Target, the flagellar protein FliT: MDNDVMALIDELLISNAKLRQQANAGEWDVFLDESVAYTMGMRTLCDIDLSQLAQHNKTSVSARLATLLENDALLTRAIQGRLSTISTELSAMRKTSSVAKSYTAV

Starting nanobody, numbered sequentially along the chain: EVQLVESGGGLVQAGGSLRLFCAASGFTFSNYRMAWLRQAPGKRREWVAAINRMGPTYYADSVRDRFTISRDNAKNTVSLQMNSLKPEDTAIYFCAATPRLFGFRISSAESYQHWGQGTQVTVSS

Structure prediction before any mutation:
């Protein structure tokens, strides 16, 4: 139980760091592959009853979990930032297309 | 074909040390969790130690602070340094591997897909 929880969180921390780096670099193919594994691992973590941890492991797990939750929020912001950038680019393309249609509708 | 080949077993006096090696082939070693499990005569296989793909390590309570698992991804090897050996450490030691990193218990033999044939460690009193 306690080793299983620590191993899961440690792998999720590694996966999160890779995902953030890939998102910042725009490496979306490798990001999508890693994100499937990360999402499955986060779901597994959410289903674990942490109240059953041995007392001597609770501080270590809590610290790992706190770091993971902070890093998950950072990952979410990185994804949202890239989606916002893409949305802005699409809006600019629609405005350009609309101007072109104005010139041709005459 | 996946192969795990253990070596380094033998006879050692209590309080002594021994280092086990496992050579792996037939899979992308750096993507796998590696582990050591052991089986004493007449007993069920029990988990000893595991190492995740990026190096974090985990140990059964009975071997904590005496055993050290490590991996060399360049050589496709995992090793187990065993110090302060006790007669109760006498067992066949198995190298094991799994690509399934999430949703499975590292301390359960069921979590490992590939196994070596084992190497005998005997600790005399």
């Amino acid at each position: 139980m306690d080793n299983d929880v620590m191993a899961l969180i440690d792998e999720l921390l590694i996966s999160n760091a890779k995902l953030r780096q890939q998102a910042n670099a725009g490496e979306w193919d490798v990001f999508l592959d890693e994100s499937v594994a990360y999402t499955m691992g986060m779901r597994t973590l959410c289903d674990i009853d942490l109240s059953q941890l041995a007392q001597h492991n609770k501080t270590s797990v809590s610290a790992r979990l706190a770091t993971l939750l902070e890093n998950d929020a950072l990952l979410t912001r990185a994804i949202q930032g890239r989606l916002s950038t893409i949305s802005t680019e699409l809006s600019a393309m629609r405005k350009t297309s609309s101007v072109a249609k104005s010139y041709t509708a005459v | 074909e996946v192969q795990l080949v253990e070596s380094g077993g033998g006879l050692v006096q209590a309080g002594g040390s021994l280092r086990l090696f496992c050579a792996a082939s037939g899979f992308t070693f750096s993507n796998y969790r590696m582990a050591w499990l052991r089986q004493a005569p007449g007993k069920r296989r029990e988990w000893v130690a595991a190492i995740n793909r990026m190096g974090p390590t985990y140990y059964a309570d009975s071997v904590r602070d005496r055993f050290t698992i490590s991996r060399d991804n360049a050589k496709n090897t995992v090793s187990l340094q065993m110090n302060s050996l006790k007669p109760e450490d006498t067992a066949i030691y198995f190298c094991a591997a799994t690509p399934r990193l999430f949703g499975f218990r590292i301390s359960s033999a069921e979590s490992y897909q590939h196994w070596g044939q084992g190497t005998q460690v005997t600790v005399s009193s």

All structures and outcomes described here are computed predictions, and none comes from an experiment.

## Candidate 1: I106N

In the binder's CDR3, I106 rests against target N3, D4 and A7, and its backbone hydrogen-bonds to D4. What does asparagine do here?

Prediction: I106N is predicted to impair binding, so the starting design remains the parent. No reliable pose emerges to show new contacts, but a polar amide is probably a poor substitute for isoleucine's hydrophobic packing.

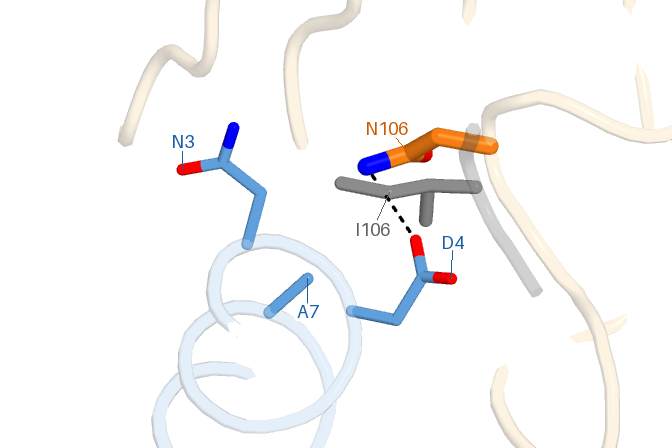
I106N beside target N3, D4 and A7, with the old side chain gray, the new one orange and target residues blue. Here and below, any dashes link polar atoms that lie close in one sampled model; some don't hold up in repeat predictions, and the text doesn't count them.

## Candidate 2: Y58W

The binder's Y58, in CDR2, touches target N3, M6 and A7 and hydrogen-bonds to D10. How does tryptophan compare?

Prediction: Y58W is predicted to diminish binding and is dropped. The complex cannot be modelled with confidence. The larger ring may fit poorly, or hold its hydrogen-bond donor away from target D10.

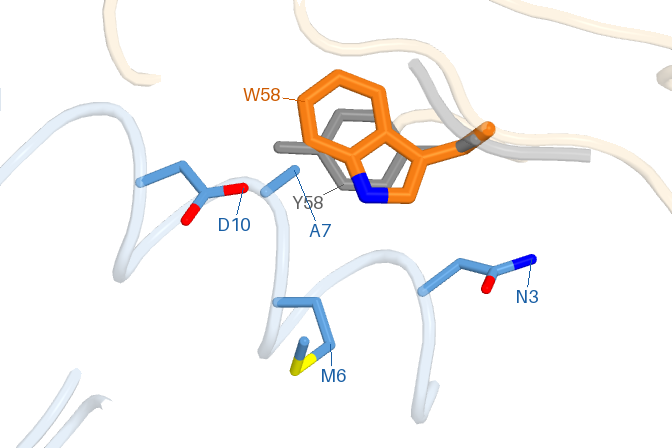
Y58W with target N3, M6, A7 and D10.

## Candidate 3: Y58T

What if threonine replaces the same tyrosine against target N3, M6, A7 and D10?

Prediction: Y58T is also predicted to impair binding, and the parent stands. The pose is again uncertain. Threonine has a hydroxyl, but is probably too short to cover this helix surface and reach target D10.

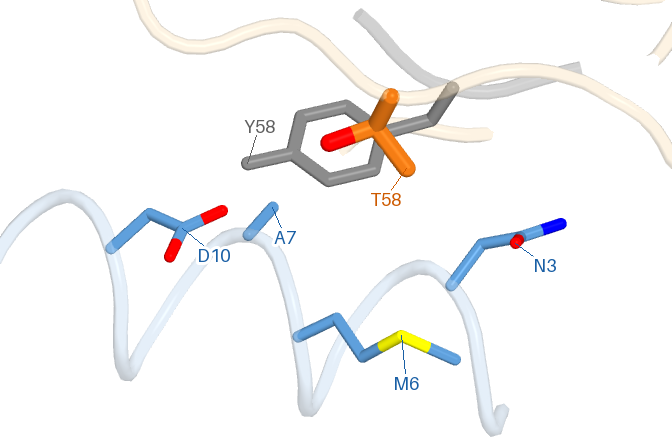
Y58T with target N3, M6, A7 and D10.

## Candidate 4: R100P

R100, in the binder's CDR3, makes no lasting contact with the target. What follows from changing it to proline?

Prediction: R100P is predicted to improve binding, and this candidate becomes the parent. P100 lies against target E11. Binder R53, L101 and F104 gain contacts with target K18, A37 and D4, respectively, while binder F102 leaves target L8, E11 and L12. Proline restricts the backbone, so it may favor a loop shape that suits the site.

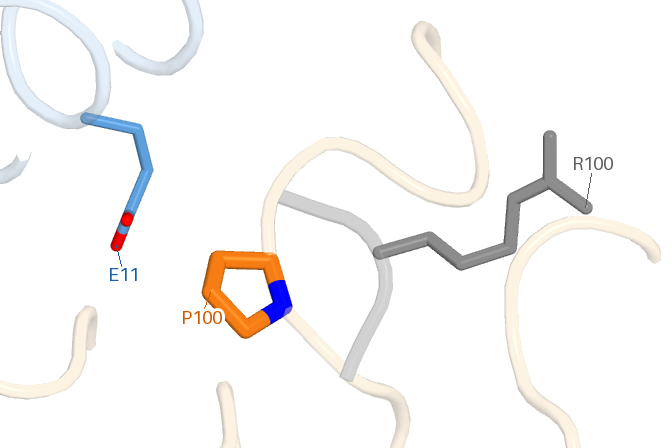
R100P near target E11, with the previous binder overlaid on the new pose.

## Candidate 5: N52R

The binder's N52, in CDR2, hydrogen-bonds to the backbone of target A7. How does arginine fare in its place?

Prediction: N52R is predicted to impair binding severely and is set aside. No dependable pose is found. Although target D10 and E11 offer negative charge nearby, there may be too little room for so long a side chain.

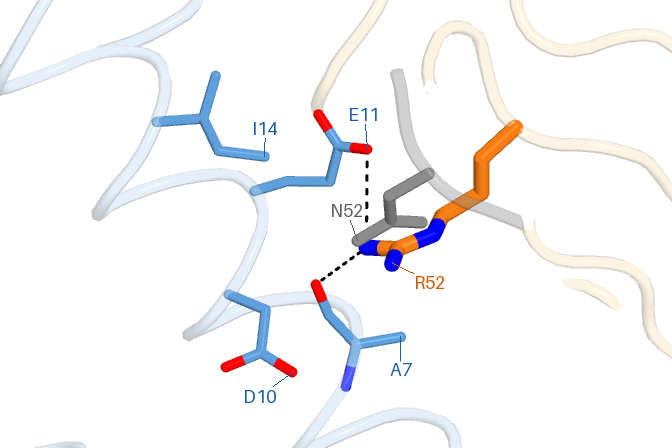
N52R among target A7, D10, E11 and I14.

## Candidate 6: R105T

R105, in the binder's CDR3, leans on target D4. What is the effect of a small, neutral threonine?

Prediction: R105T is predicted to leave binding about the same, and the parent is kept. T105 still touches target D4. Binder F104 shifts from target D4 and I48 to M40 and G41, and binder P100 loses touch with target E11. Arginine's charge seems to add little here.

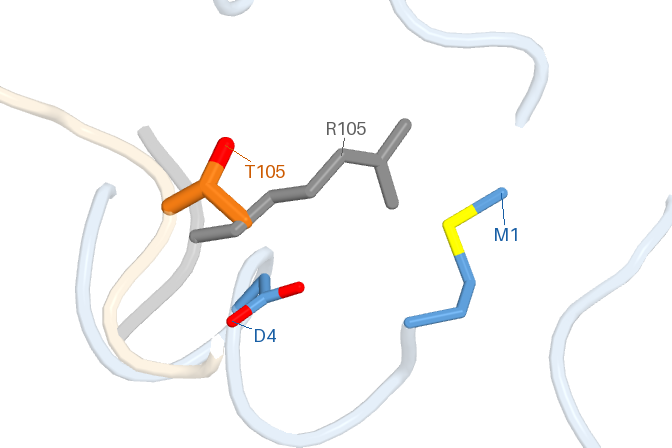
R105T beside target M1 and D4.

## Candidate 7: Y58V

In the current parent, Y58 lies against target M6, A7 and D10 and hydrogen-bonds to D10. What happens with valine?

Prediction: Y58V is predicted to diminish binding sharply, so tyrosine stays. V58 reaches only target N3. Binder W47 and Y59 lose their contacts with that residue, and binder R53 no longer packs against target K18. Removing both ring and hydroxyl probably loosens this edge of the interface.

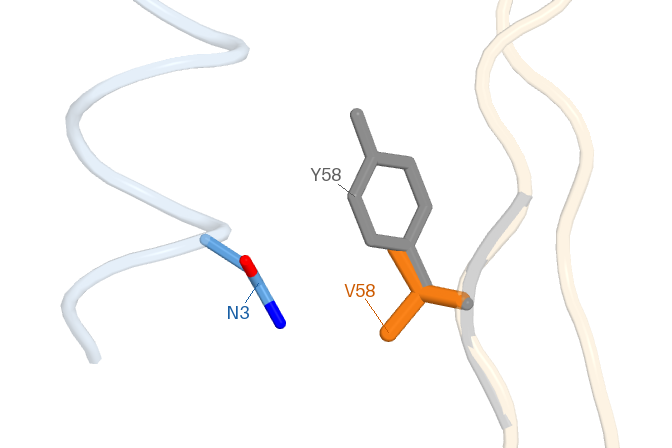
Y58V near target N3, with the parent overlaid on the new pose.

## Candidate 8: P100K

The binder's P100 sits against the acidic target residue E11. What does a positively charged lysine do there?

Prediction: P100K is predicted to impair binding, and proline is retained. K100 finds no stable partner. Binder F102 returns to target L8, E11 and L12, binder L101 leaves target A37, and binder R53 loses its packing with target I14 and K18. This resembles the arrangement with R100, suggesting that loop shape matters more here than charge.

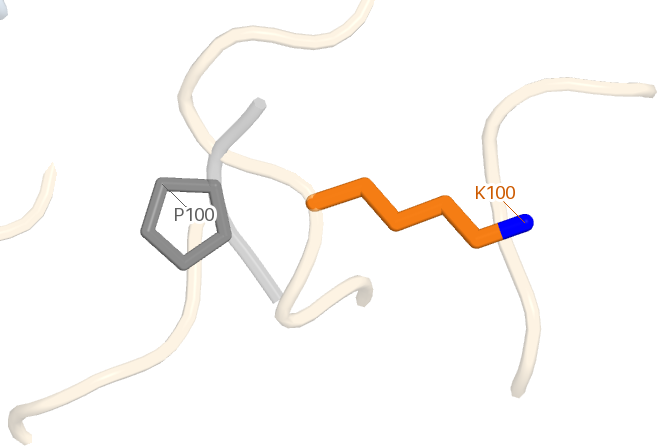
P100K, with the parent overlaid on the new pose.

## Candidate 9: S107R

S107, in the binder's CDR3, hydrogen-bonds to target D4 through both backbone and side chain. How does arginine compare?

Prediction: This mutation is predicted to diminish binding and is not kept. R107 preserves the backbone bond and forms a salt bridge with target D4, while binder R53 loses contact with target I14. A flexible salt bridge may be worth less than serine's compact hydrogen bond, though the contacts do not settle the cause.

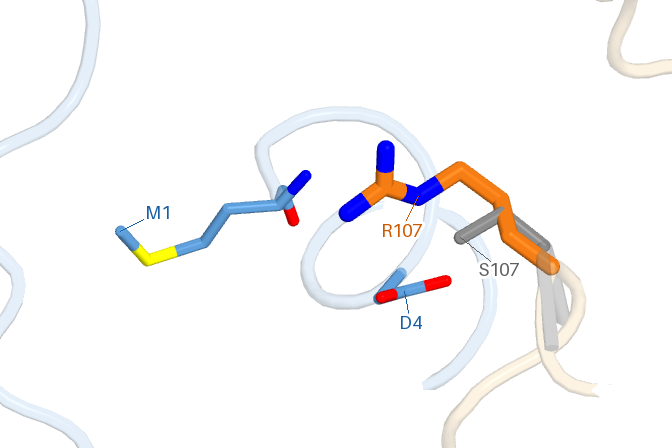
S107R beside target M1 and D4.

## Candidate 10: Y58F

The binder's Y58 touches target M6, A7 and D10 and hydrogen-bonds to D10. What happens when phenylalanine removes just its hydroxyl?

Prediction: Y58F is predicted to impair binding greatly, and the parent stands. F58 contacts only target A7. Binder R53 also stops packing against target K18, and binder S107 loses its side-chain bond to target D4. The hydrogen bond to target D10 appears to be central to tyrosine's contribution.

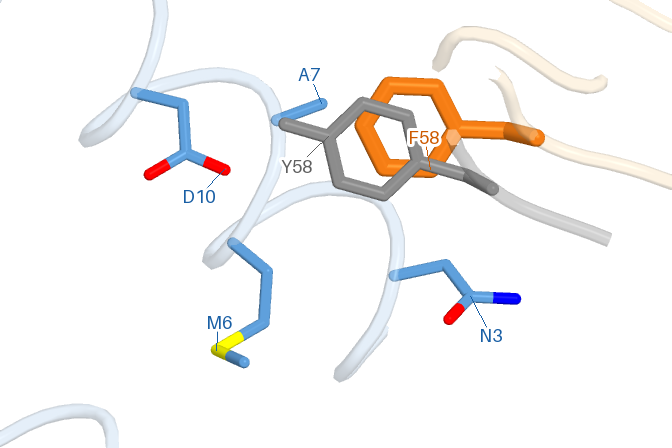
Y58F with target N3, M6, A7 and D10.

## Candidate 11: Y58H

Histidine has a smaller ring containing nitrogen. How does it fare in place of binder Y58, against target M6, A7 and D10?

Prediction: Binding is predicted to stay roughly level, so Y58H is not adopted. H58 touches target M6 and A7 and hydrogen-bonds to D10, although binder R53 loses target I14. The position seems to need a ring of moderate size with a suitably placed donor.

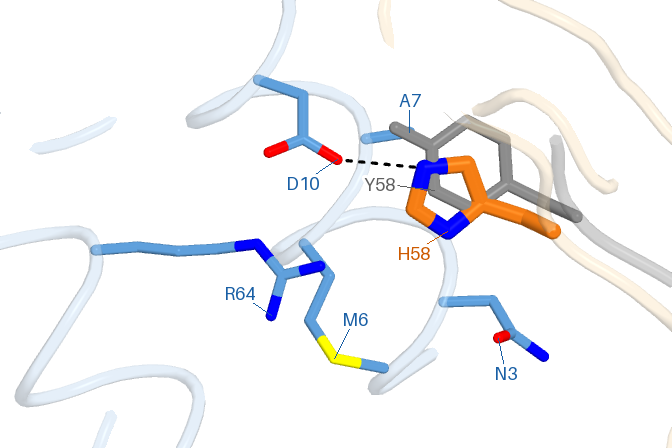
Y58H with target residues including N3, M6, A7 and D10.

## Candidate 12: R33F

R33, in the binder's CDR1, only grazes target A7 and E11. What does phenylalanine change?

Prediction: R33F is predicted to make little difference to binding, and arginine stays. F33 packs against both target residues, but contacts are lost between binder R53 and target K18 and between binder F104 and target D4. The gains and losses may cancel.

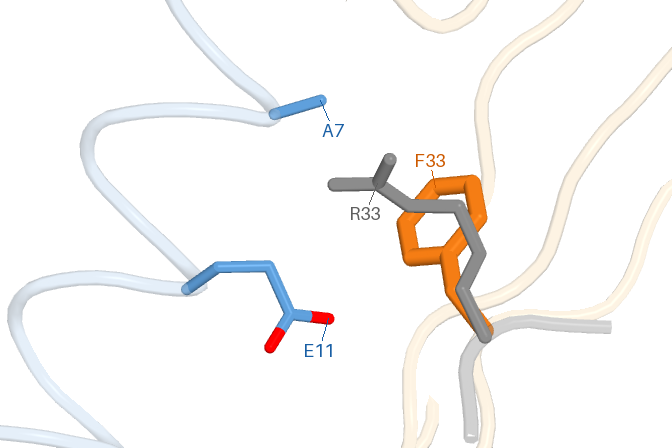
R33F beside target A7 and E11.

## Candidate 13: N52S

The binder's N52 hydrogen-bonds to the backbone of target A7. What follows from shortening it to serine?

Prediction: N52S is predicted to leave binding essentially unchanged, and the parent is kept. S52 lacks that bond and only brushes target E11 and I14. The bond therefore looks dispensable when the replacement is small and neutral.

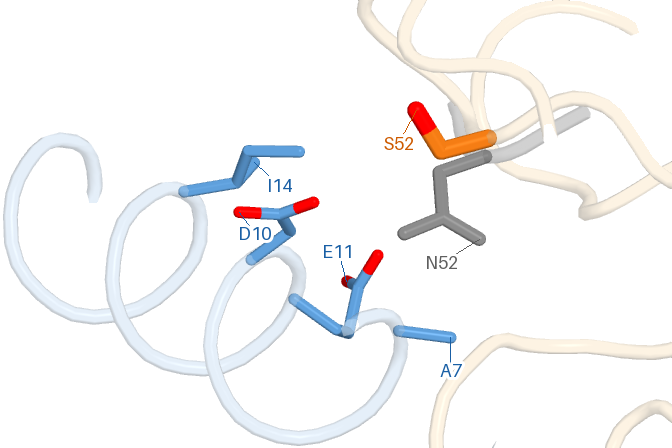
N52S among target A7, D10, E11 and I14.

## Candidate 14: N52E

What if glutamate replaces binder N52 beside the backbone of target A7?

Prediction: N52E is predicted to diminish binding strongly and is discarded. The pose is too uncertain to interpret, but repulsion from target D10 and E11 is plausible. Since arginine also fares badly and serine is tolerated, length or the burial of either charge may matter too.

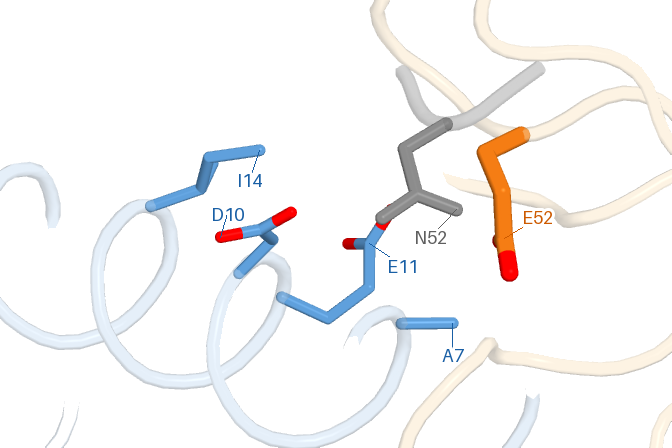
N52E among target A7, D10, E11 and I14.

## Candidate 15: R53T

R53, in the binder's CDR2, forms salt bridges with target E11 and E34 and touches I14 and the positively charged K18. What does threonine do here?

Prediction: R53T is predicted to boost binding and joins R100P in the parent. T53 makes only glancing contact with target I14. Target E11 now forms a salt bridge with binder R33 and a hydrogen bond with the backbone of binder L101. Removing arginine probably relieves repulsion from target K18 and frees E11 for these partners.

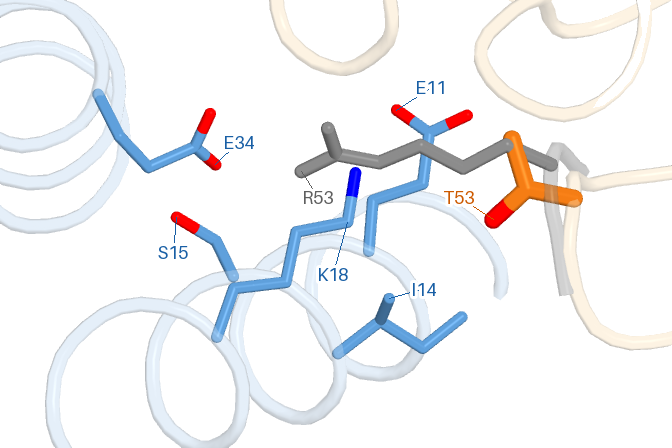
R53T with target E11, I14, S15, K18 and E34.

## Candidate 16: R105Y

The binder's R105 still rests against target D4. How does tyrosine compare?

Prediction: R105Y is predicted to improve binding and is carried into the parent. Y105 touches target T44 as well as D4, and binder F104 trades target I48 for M40 and G41. A similar shift accompanies R105T without benefit in an earlier parent, so the ring's reach to target T44 is the likelier explanation.

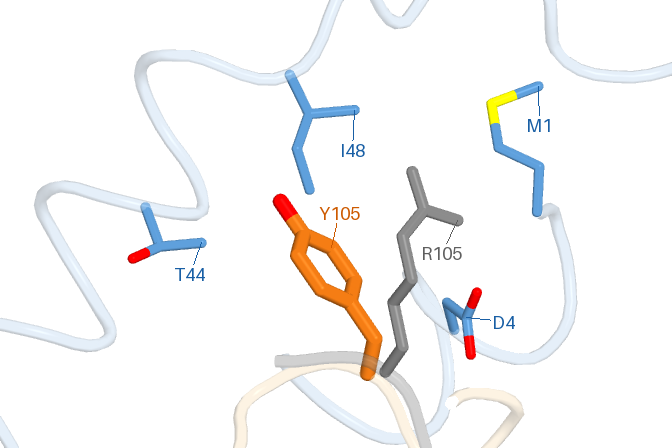
R105Y with target M1, D4, T44 and I48.

## Candidate 17: Y105G

The binder's Y105 spans target D4 and T44. What happens with glycine, which has no side chain?

Prediction: Y105G is predicted to diminish binding, so tyrosine remains. G105 scarcely reaches target D4, and binder F104 moves from target M40 and G41 to D4 and I48. Lost packing and a more flexible loop could both contribute.

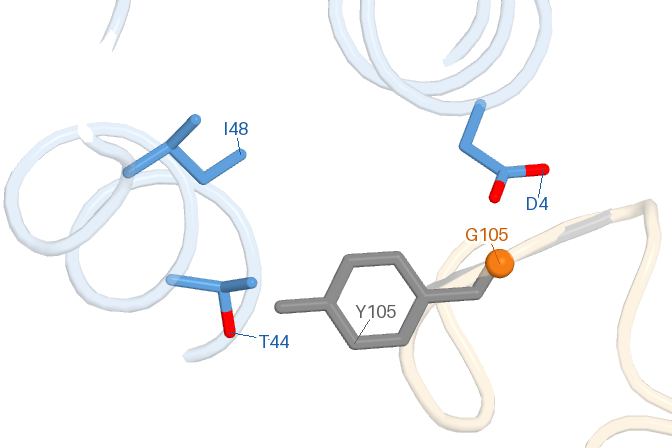
Y105G with target D4, T44 and I48.

## Candidate 18: I106A

The binder's I106 contacts target N3 and A7, with a backbone hydrogen bond to D4. What is the effect of alanine?

Prediction: I106A is predicted to impair binding severely, and the parent stands. A106 keeps the backbone bond but loses the packing, while binder Y58 picks up target N3. Together with I106N, this suggests a need for hydrophobic bulk.

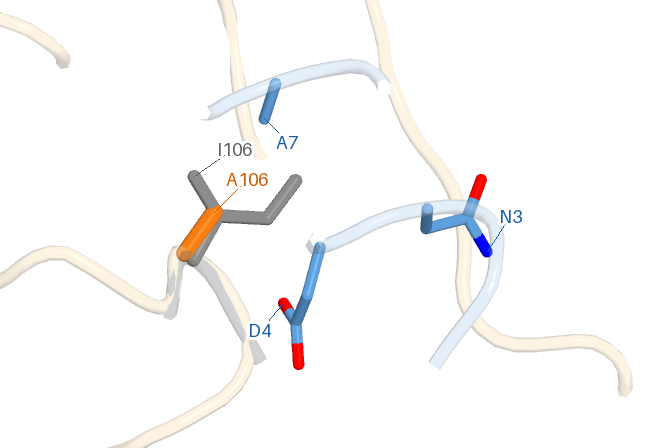
I106A beside target N3, D4 and A7.

## Candidate 19: Y58F

With R53T and R105Y in the parent, Y58 touches target M6 and A7 and hydrogen-bonds to D10. How does phenylalanine fare in this setting?

Prediction: Y58F is again predicted to diminish binding, though less steeply, and is dropped. F58 keeps the contacts with target M6 and A7 but cannot bond to D10, which points more directly to the value of the hydroxyl.

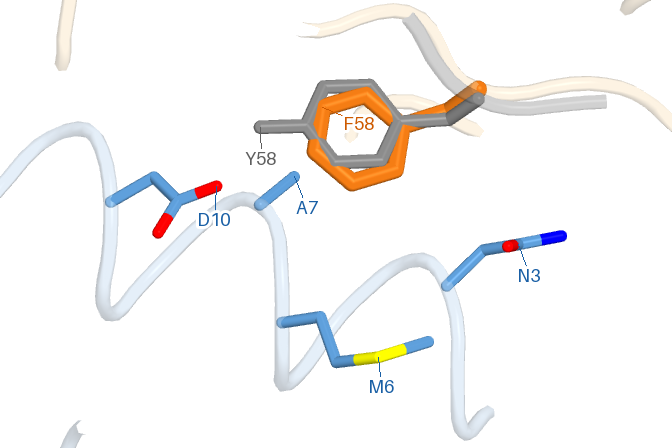
Y58F with target N3, M6, A7 and D10.

## What the predictions favor

The best design in the series is candidate 16, carrying R53T, R100P and R105Y. Together these mutations are predicted to improve binding greatly over the start, and the interface is modelled with confidence.

Its sequence: EVQLVESGGGLVQAGGSLRLFCAASGFTFSNYRMAWLRQAPGKRREWVAAINTMGPTYYADSVRDRFTISRDNAKNTVSLQMNSLKPEDTAIYFCAATPPLFGFYISSAESYQHWGQGTQVTVSS

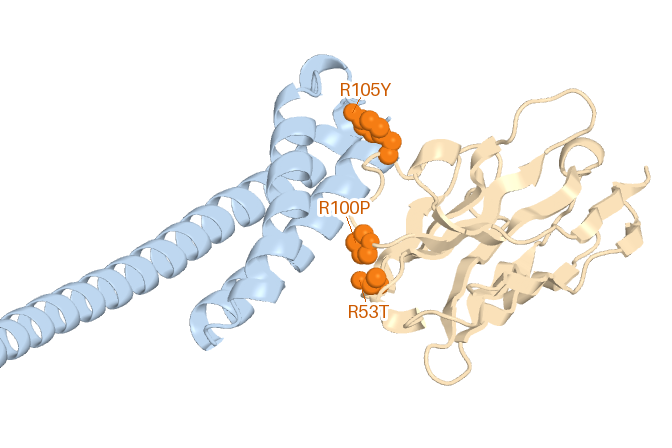
The whole final complex, with the target pale blue, the binder pale orange and the side chains from R53T, R100P and R105Y as orange spheres.

The predictions favor a binder that covers the nonpolar surface of these FliT helices and supplies well-placed polar partners for target D4, D10 and E11. CDR3 carries much of the interface. Binder L101 lies against target E11, L12 and A37, and binder F104 covers target L8, M40, G41 and T44. Among the residues tried in this loop, the preferences are rigid proline at 100, aromatic tyrosine at 105, bulky hydrophobic isoleucine at 106 and a small serine at 107 that hydrogen-bonds to target D4.

In CDR2, the predictions favor tyrosine or histidine at 58, a ring that both packs and hydrogen-bonds to target D10. Small, neutral side chains suit binder positions 52 and 53, leaving target E11 to pair with binder R33 and the L101 backbone.

The binder changes to avoid, by these predictions, are long charged residues at 52 or 100, loss of the hydrogen bond at 58, glycine at 105, and a small or polar residue at 106. The site's acidity alone is a poor reason to add positive charge: arginine at binder position 53 or 107 forms salt bridges, yet a smaller neutral residue is predicted to bind better at each.